# Charge and Shape in a Minibinder for a DjlA Domain Protein

An acidic protein surface poses a problem of compensation. Its carboxylates are well solvated, so a partner that covers them must replace the lost water while also fitting the nonpolar groups between them. Such a surface, largely helical, was presented by a co-chaperone DjlA N-terminal domain-containing protein from Aerosakkonema.

Target sequence: MSKYDEIFASEVQSEQKLNSEEAVAAIIFAAMFAGKEINDEEMEYLNDILSDTGVFDSYSPEEIQQTLDKITDIYNEEGSGVLFNTAINSISDEFVEIAFEGAVAVVLAEENLPEEEESFVNKLQEALDIPEDVAQEIIDDFVSA

The starting binder was a 75-residue, three-helix miniprotein: MSPREKRSRRYEAMIKRLVGRSIRLRRRAGLPPGTDELIAFVREKSAAYDLSDEITERLIRYVRRLAAAAEAAAR

A model of the two together, with the target as the first chain:
């Protein structure tokens, strides 16, 4: 059983709605904190990832922090599955690739079994409805290095 | 892996993601990969994240490899 399985386990949405930018952050957050406790080092890394996506270019650092606080509250109160399911039902088409890239990058940078990584990537691709050729292009960039 | 090495690998992976995305988006728009701009970007981000010179040069080689592949594909 993969530490990522809980992310995909719920069909329940939070009553707290997310906009598309928040959905990107929530998807990457869920991937980052799978199987680990929230901590300052990981939150700093997540903040840097989000700042560099371009999705939050119009956000102040304070607004990004407010977004992360909201996502953290949903995660703590309702779990990663509800957070993730809320996010994939909120995200607009233009941000889907960015969320995929970010979450895959986080997972592939961890020391995971190859089968756990493959399972996560396949389930994320399916949940975000990413075409096979687009997903493979993104994955190939990571692994060719 | 030490905590310092783990942090460095994470930020290296993040920069590689951003480089790859930039080249991919430029290709979709019919634009050249922007190699010089990406090298400058890598140097800026490496400094911001306090990455070693070795990692910075590795990232620059990565930029050149991806840019060359993108130019060959666009011939």
């Amino acid at each position: 059983m993969s530490k990522y399985d809980e992310i995909f386990a719920s069909e329940v949405q939070s009553e707290q709605k997310l906009n598309s930018e928040e959905a990107v952050a929530a998807i990457i957050f869920a991937a980052m904190f799978a199987g680990k406790e929230i901590n300052d080092e990981e939150m700093e890394y997540l903040n840097d990832i989000l700042s560099d996506t371009g999705v939050f270019d119009s956000y102040s650092p304070e607004e990004i922090q407010q977004t992360l606080d909201k996502i953290t509250d949903i995660y703590n109160e309702e779990g990663s599955g509800v957070l993730f399911n809320t996010a994939i039902n909120s995200i607009s088409d233009e941000f889907v690739e960015i969320a995929f890239e970010g979450a895959v990058a986080v997972v592939l940078a961890e020391e995971n079994l190859p089968e756990e990584e493959e399972s996560f990537v396949n389930k994320l691709q399916e949940a975000l409805d990413i075409p096979e050729d687009v997903a493979q292009e993104i994955i190939d960039d990571f692994v060719s290095a | 892996m030490s905590p310092r090495e783990k942090r460095s690998r994470r930020y290296e992976a993040m920069i590689k993601r951003l480089v790859g995305r930039s080249i991919r988006l430029r290709r979709r728009a019919g634009l050249p990969p922007g190699t010089d701009e990406l090298i400058a970007f890598v140097r800026e981000k490496s400094a911001a994240y306090d990455l070693s010179d070795e990692i910075t040069e590795r990232l620059i080689r990565y930029v050149r490899r991806l840019a060359a592949a993108a130019e060959a594909a666009a011939r």

All structures and all changes in binding came from computation rather than measurement. Each mutant was made from the best binder so far, the working design, and compared with it.

## M14F

Met14, in the binder's first helix, lay against target Asp48 and Ile49. With M14F, the predicted hold on the target loosened. The mutant had no reliable pose, but a rigid ring may have fitted less readily than flexible methionine. The starting design was retained.

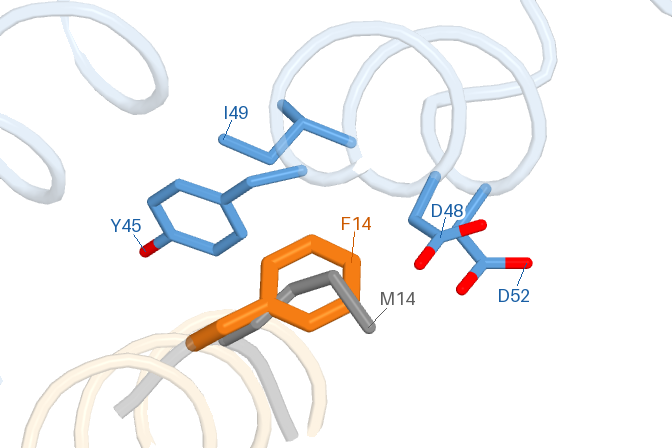
M14F beside target Tyr45, Asp48, Ile49 and Asp52, with the old side chain gray, the new one orange and target residues blue. In every panel, a dashed line is a polar contact in that particular model; the discussion ignores those that don't recur across predictions.

## R65L

Arg65, in the binder's third helix, only grazed target Ala145. After R65L, computed affinity was about level with that of the working design. Leucine found no lasting contact, and there had apparently been little to lose. It was not adopted.

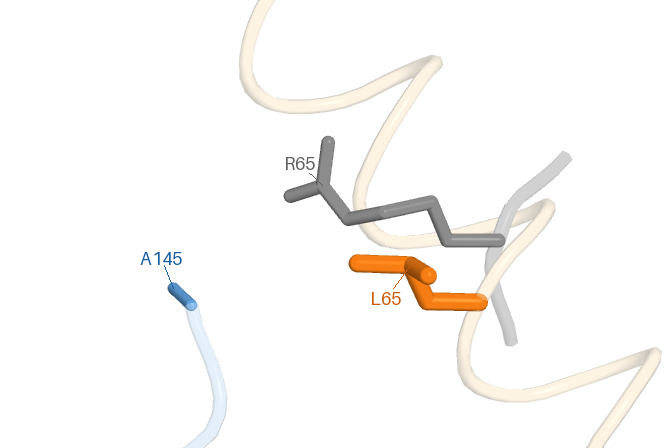
R65L near target Ala145.

## R17K/R24Q

In the first helix, binder Arg17 rested on target Glu101 and Phe142, while Arg24 formed salt bridges with target Glu101 and Asp141 and lay along Glu137 and Ile138. R17K/R24Q appeared severely detrimental to predicted binding and was discarded. No credible pose emerged. Losing charge at position 24 was a plausible cause, though the mutations were not separated.

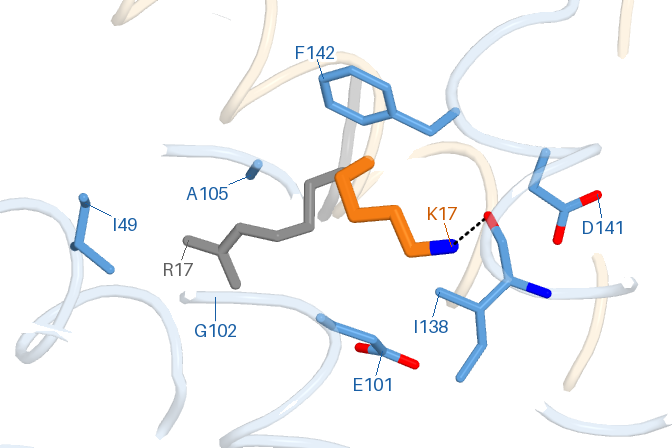
R17K among target Glu101, Gly102, Ala105 and Phe142.

## Y11I/K16F

Binder Tyr11 lay against target Tyr45 and Asp48, hydrogen-bonding to the latter, and Lys16 touched target Ala145. By the model's reckoning, Y11I/K16F was a much weaker binder, and it was set aside. Its placement was uncertain. Removing both a hydroxyl and a positive charge may have left the acidic surface poorly compensated.

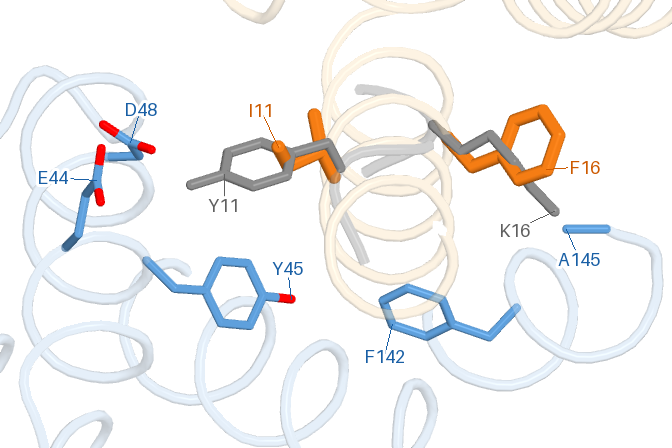
Y11I/K16F with target Tyr45, Asp48, Phe142 and Ala145.

## G20Q/L31E

Binder Gly20, in the first helix, scarcely reached target Asp141, and Leu31, in a loop, had no stable contact. With G20Q/L31E, the modelled hold tightened greatly, and this mutant became the working design. Gln20 lay against target Asp141 and hydrogen-bonded to its backbone and to Ser144, while Glu31 stayed free of the target. Filling the space beside glycine probably helped, although an indirect contribution from Glu31 could not be excluded.

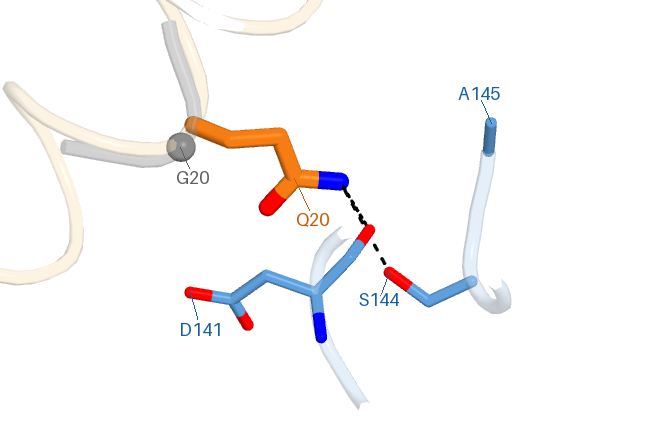
G20Q beside target Asp141, Ser144 and Ala145.

## R27K/Y62P

Binder Arg27 now formed a salt bridge with target Glu137, and Tyr62, in the third helix, rested on target Ala145. After R27K/Y62P, the binder showed a large loss in predicted affinity, and the pair was dropped. Neither replacement kept a steady contact. Lysine may have lacked the reach of arginine, and proline may have distorted the helix.

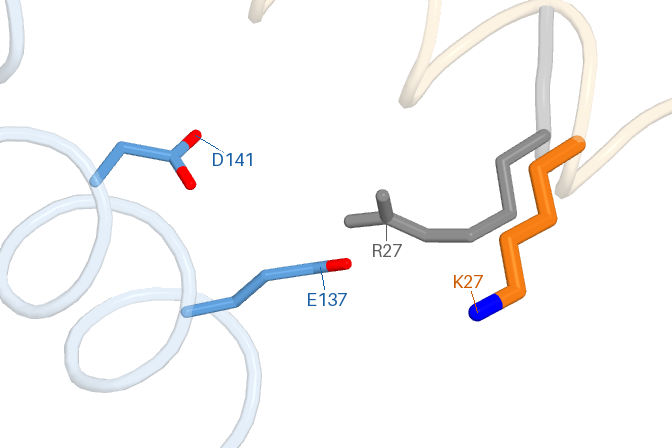
R27K near target Glu137 and Asp141.

## R27F

Binder Arg27, the partner of target Glu137, was next changed alone. R27F appeared strongly detrimental to computed binding and was not kept. Phenylalanine found no stable partner and the binder shifted, losing the bond from Gln20 to the target backbone and the bridge from Arg28 to target Glu97. The arginine's ion pair had probably helped to fix the helix in place.

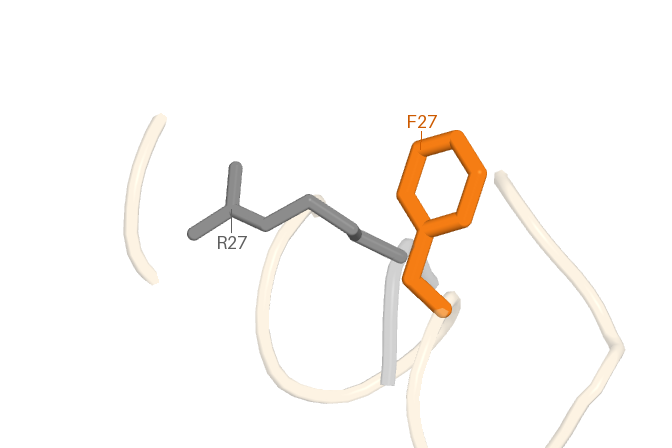
R27F, with the old binder laid onto the new pose and no target residue close enough to be drawn.

## Q20N/K45V

Binder Gln20 bonded to target Asp141 and Ser144, and Lys45, in the second helix, formed a salt bridge with target Asp52. The model rated Q20N/K45V a far weaker binder, so the working design stood. The shorter Asn20 kept Asp141 but missed Ser144, valine lost Asp52, and the bridge made by binder Arg27 also disappeared. Any of these losses could have contributed.

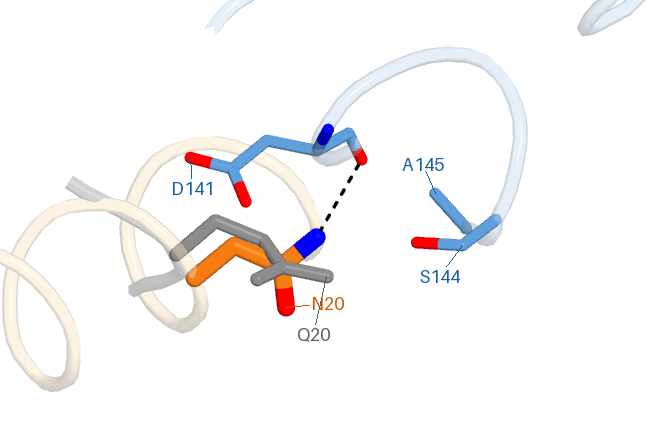
Q20N beside target Asp141, Ser144 and Ala145.

## R21M

Binder Arg21 hydrogen-bonded to the backbone of target Asp52 and lay against Glu101. With R21M, the predicted hold loosened sharply, and arginine was retained. Methionine touched target Ile49, Asp52, Gly102 and Phe142, but the binder moved, pulling its Tyr11 off target Tyr45. Nonpolar contact seemingly could not replace a cationic hydrogen-bond donor between acidic residues.

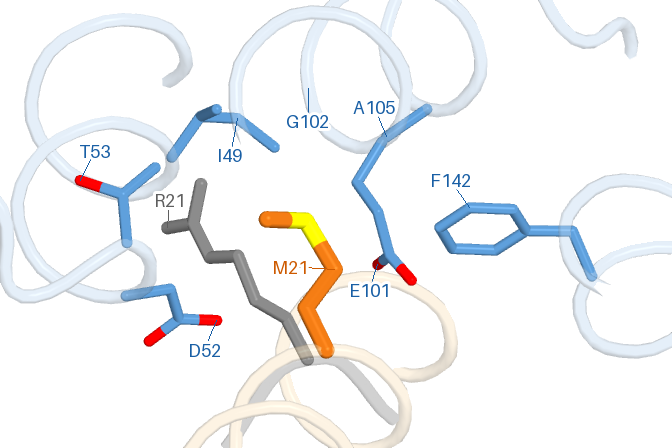
R21M among target Ile49, Asp52, Glu101 and Phe142, with the old binder laid onto the new pose.

## R24N

Binder Arg24 still bridged target Glu101 and Asp141. After R24N, computed affinity fell far below that of the working design, which was kept. No dependable pose was found. Short, neutral asparagine presumably could not span the carboxylates, an explanation that also suited the earlier glutamine mutant.

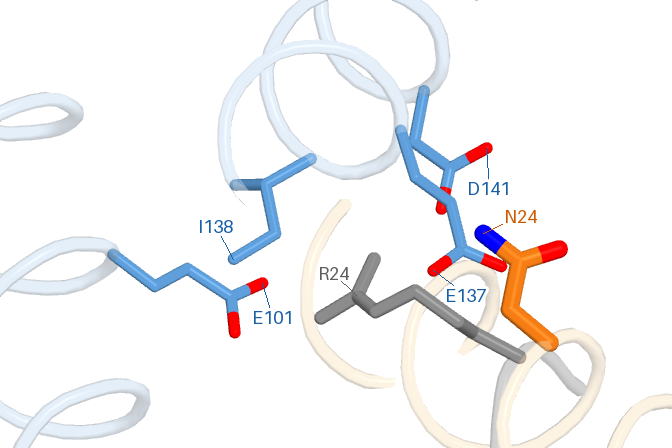
R24N near target Glu101, Glu137, Ile138 and Asp141, with the mutant laid onto the earlier design's pose.

## R17H/R24N

Binder Arg17 lay on target Phe142, and Arg24 joined target Glu101 and Asp141. R17H/R24N appeared highly detrimental in the prediction and was abandoned. In a shifted pose, His17 met target Glu101, Gly102 and Ala105, while Asn24 merely brushed Glu101. Since R24N had been costly alone, it could account for the loss, leaving the value of histidine unresolved.

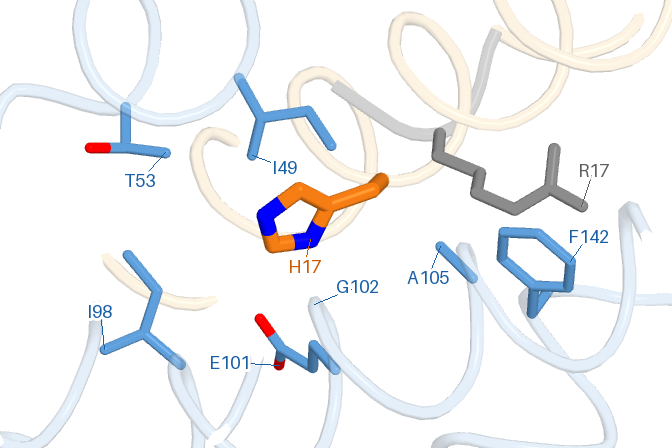
R17H among target Glu101, Gly102, Ala105 and Phe142.

## Y49F/A69K

Binder Tyr49, in the second helix, touched target Asp48 and hydrogen-bonded to Asp52; Ala69, in the third, had no steady partner. By the model's reckoning, Y49F/A69K was a stronger binder, and it became the working design. Phe49 kept the contact with Asp48 without the hydrogen bond, and Lys69 formed a salt bridge with target Asp141. The added ion pair was a likely benefit, but neither mutation was tested alone.

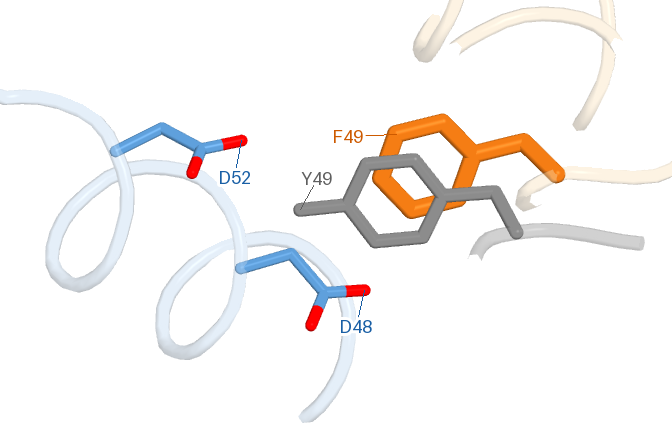
Y49F beside target Asp48 and Asp52.

## R17F

Binder Arg17 now lay against target Glu101 and Ala105, forming a salt bridge with the glutamate. With R17F, the computed hold tightened, and the mutation was carried forward. The ring settled against target Thr53, Ile98, Glu101, Gly102 and Ala105. The small glycine and alanine probably left room for a flat, nonpolar group, while binder Arg21 and Arg24 continued to compensate Glu101.

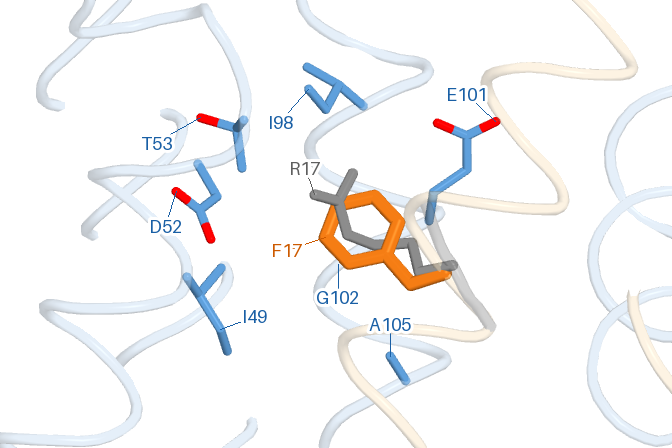
R17F among target Thr53, Ile98, Glu101, Gly102 and Ala105.

## Q20R/R21Y

Binder Gln20 now bonded to the backbone of target Ile138 and touched Asp141; Arg21 lay on target Ile98 and paired with Glu101. After Q20R/R21Y, predicted affinity dropped steeply, and neither mutation was kept. Arg20 bridged target Glu101 and Asp141, while Tyr21 reached Thr53, Gly54, Val55 and Ile98. These contacts did not explain the loss, though removing Arg21 had been costly before.

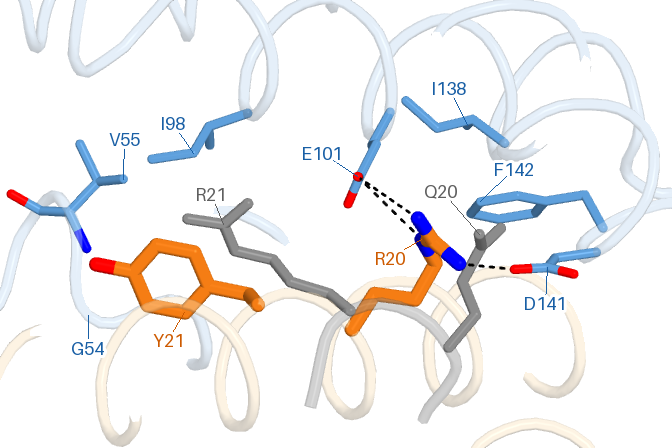
Q20R/R21Y with target Val55, Ile98, Glu101, Asp141 and Phe142.

## Q20R/K45A

Binder Gln20 bonded to the target's Ile138 backbone, and Lys45 paired with target Asp52. Q20R/K45A appeared very detrimental to modelled binding, leaving the working design unchanged. Arg20 again bridged Glu101 and Asp141, but alanine lost Asp52, and binder Tyr11 lost its bond to target Asp48. Arg20 may have competed with Arg24 for the same carboxylates, although the missing lysine could equally have been responsible.

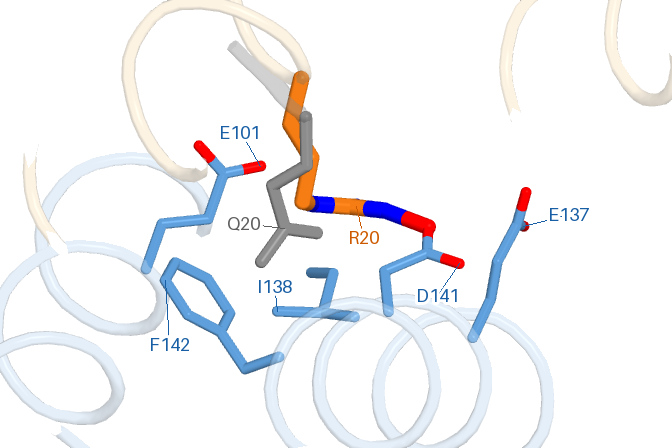
Q20R among target Glu101, Ile138, Asp141 and Phe142.

## M14I/L66V

Binder Met14 now lay across target Tyr45, Asp48, Ile49 and Asp52, and Leu66, in the third helix, touched target Asp141. The model judged M14I/L66V a far weaker binder, and it was discarded. Ile14 kept only Tyr45 and Ile49, and Val66 just skimmed target Ala145. Both beta-branched replacements probably lacked reach, and both suit helices less well.

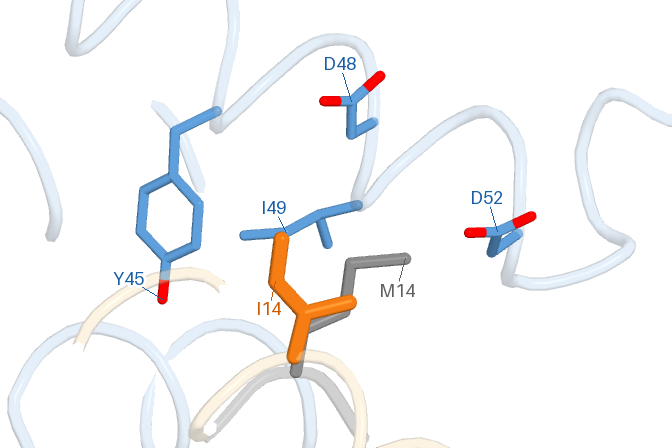
M14I beside target Tyr45, Asp48, Ile49 and Asp52.

## Y11W/A13S

Binder Tyr11 lay against target Tyr45 and bonded to Asp48, while Ala13 touched target Ala109 and Phe142. With Y11W/A13S, the predicted hold was essentially unchanged, and the pair was not adopted. Trp11 contacted target Met32, Glu42, Tyr45, Leu46 and Ile49, and Ser13 bonded to the backbone of target Ala105. These gains may have been offset by the loss of the Asp48 bond and of Tyr45's contacts with binder Arg10 and Met14.

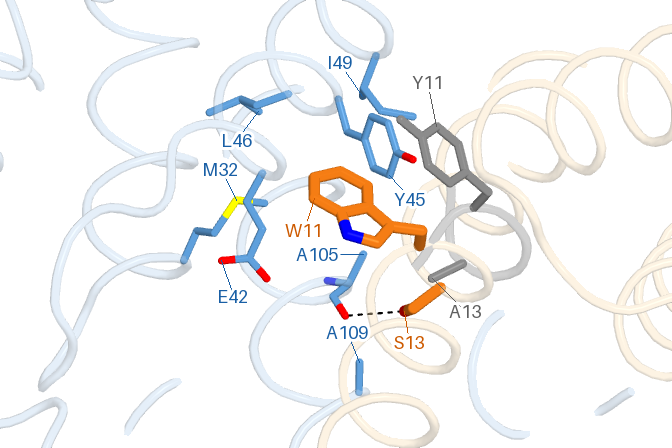
Y11W/A13S with target Met32, Tyr45, Leu46, Ile49, Ala105 and Ala109.

## The Resulting Interface

The best design carried R17F/G20Q/L31E/Y49F/A69K. It was predicted to bind far better than the starting design, with a confidently modelled interface.

Final sequence: MSPREKRSRRYEAMIKFLVQRSIRLRRRAGEPPGTDELIAFVREKSAAFDLSDEITERLIRYVRRLAAKAEAAAR

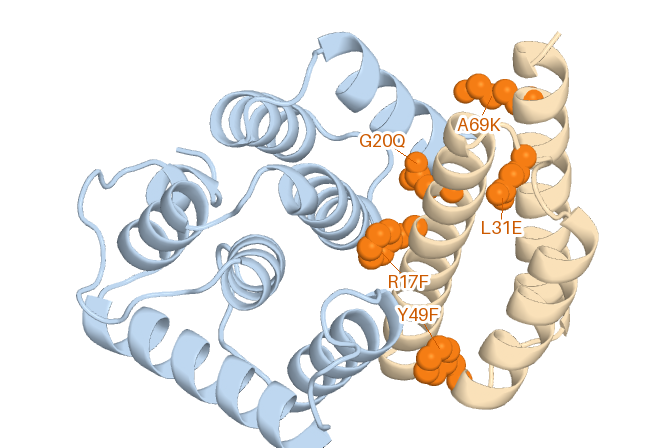
The final complex, with the target pale blue, the binder pale orange and side chains that differ from the start as orange spheres.

The predictions favored a first helix combining long cations with closely fitted nonpolar groups. Binder Arg21, Arg24 and Arg27 served target Glu101, Glu137 and Asp141, and each was costly to replace alone. Position 17 preferred phenylalanine over target Gly102 and Ala105. Flexible methionine suited position 14, and an aromatic ring suited position 11, beside target Tyr45. With evidence only from paired mutations, the predictions also favored glutamine at 20, next to the target's C-terminal region, and lysines at 45 and 69, facing target Asp52 and Asp141.

They disfavored neutral replacements for those arginines, a bulky ring at 14 and, less certainly, arginine at 20, proline at 62 and beta-branching at 14 or 66. Added contacts alone did not ensure a predicted gain: the aromatic ring that helped at 17 entered where neighboring arginines still compensated the target's charge.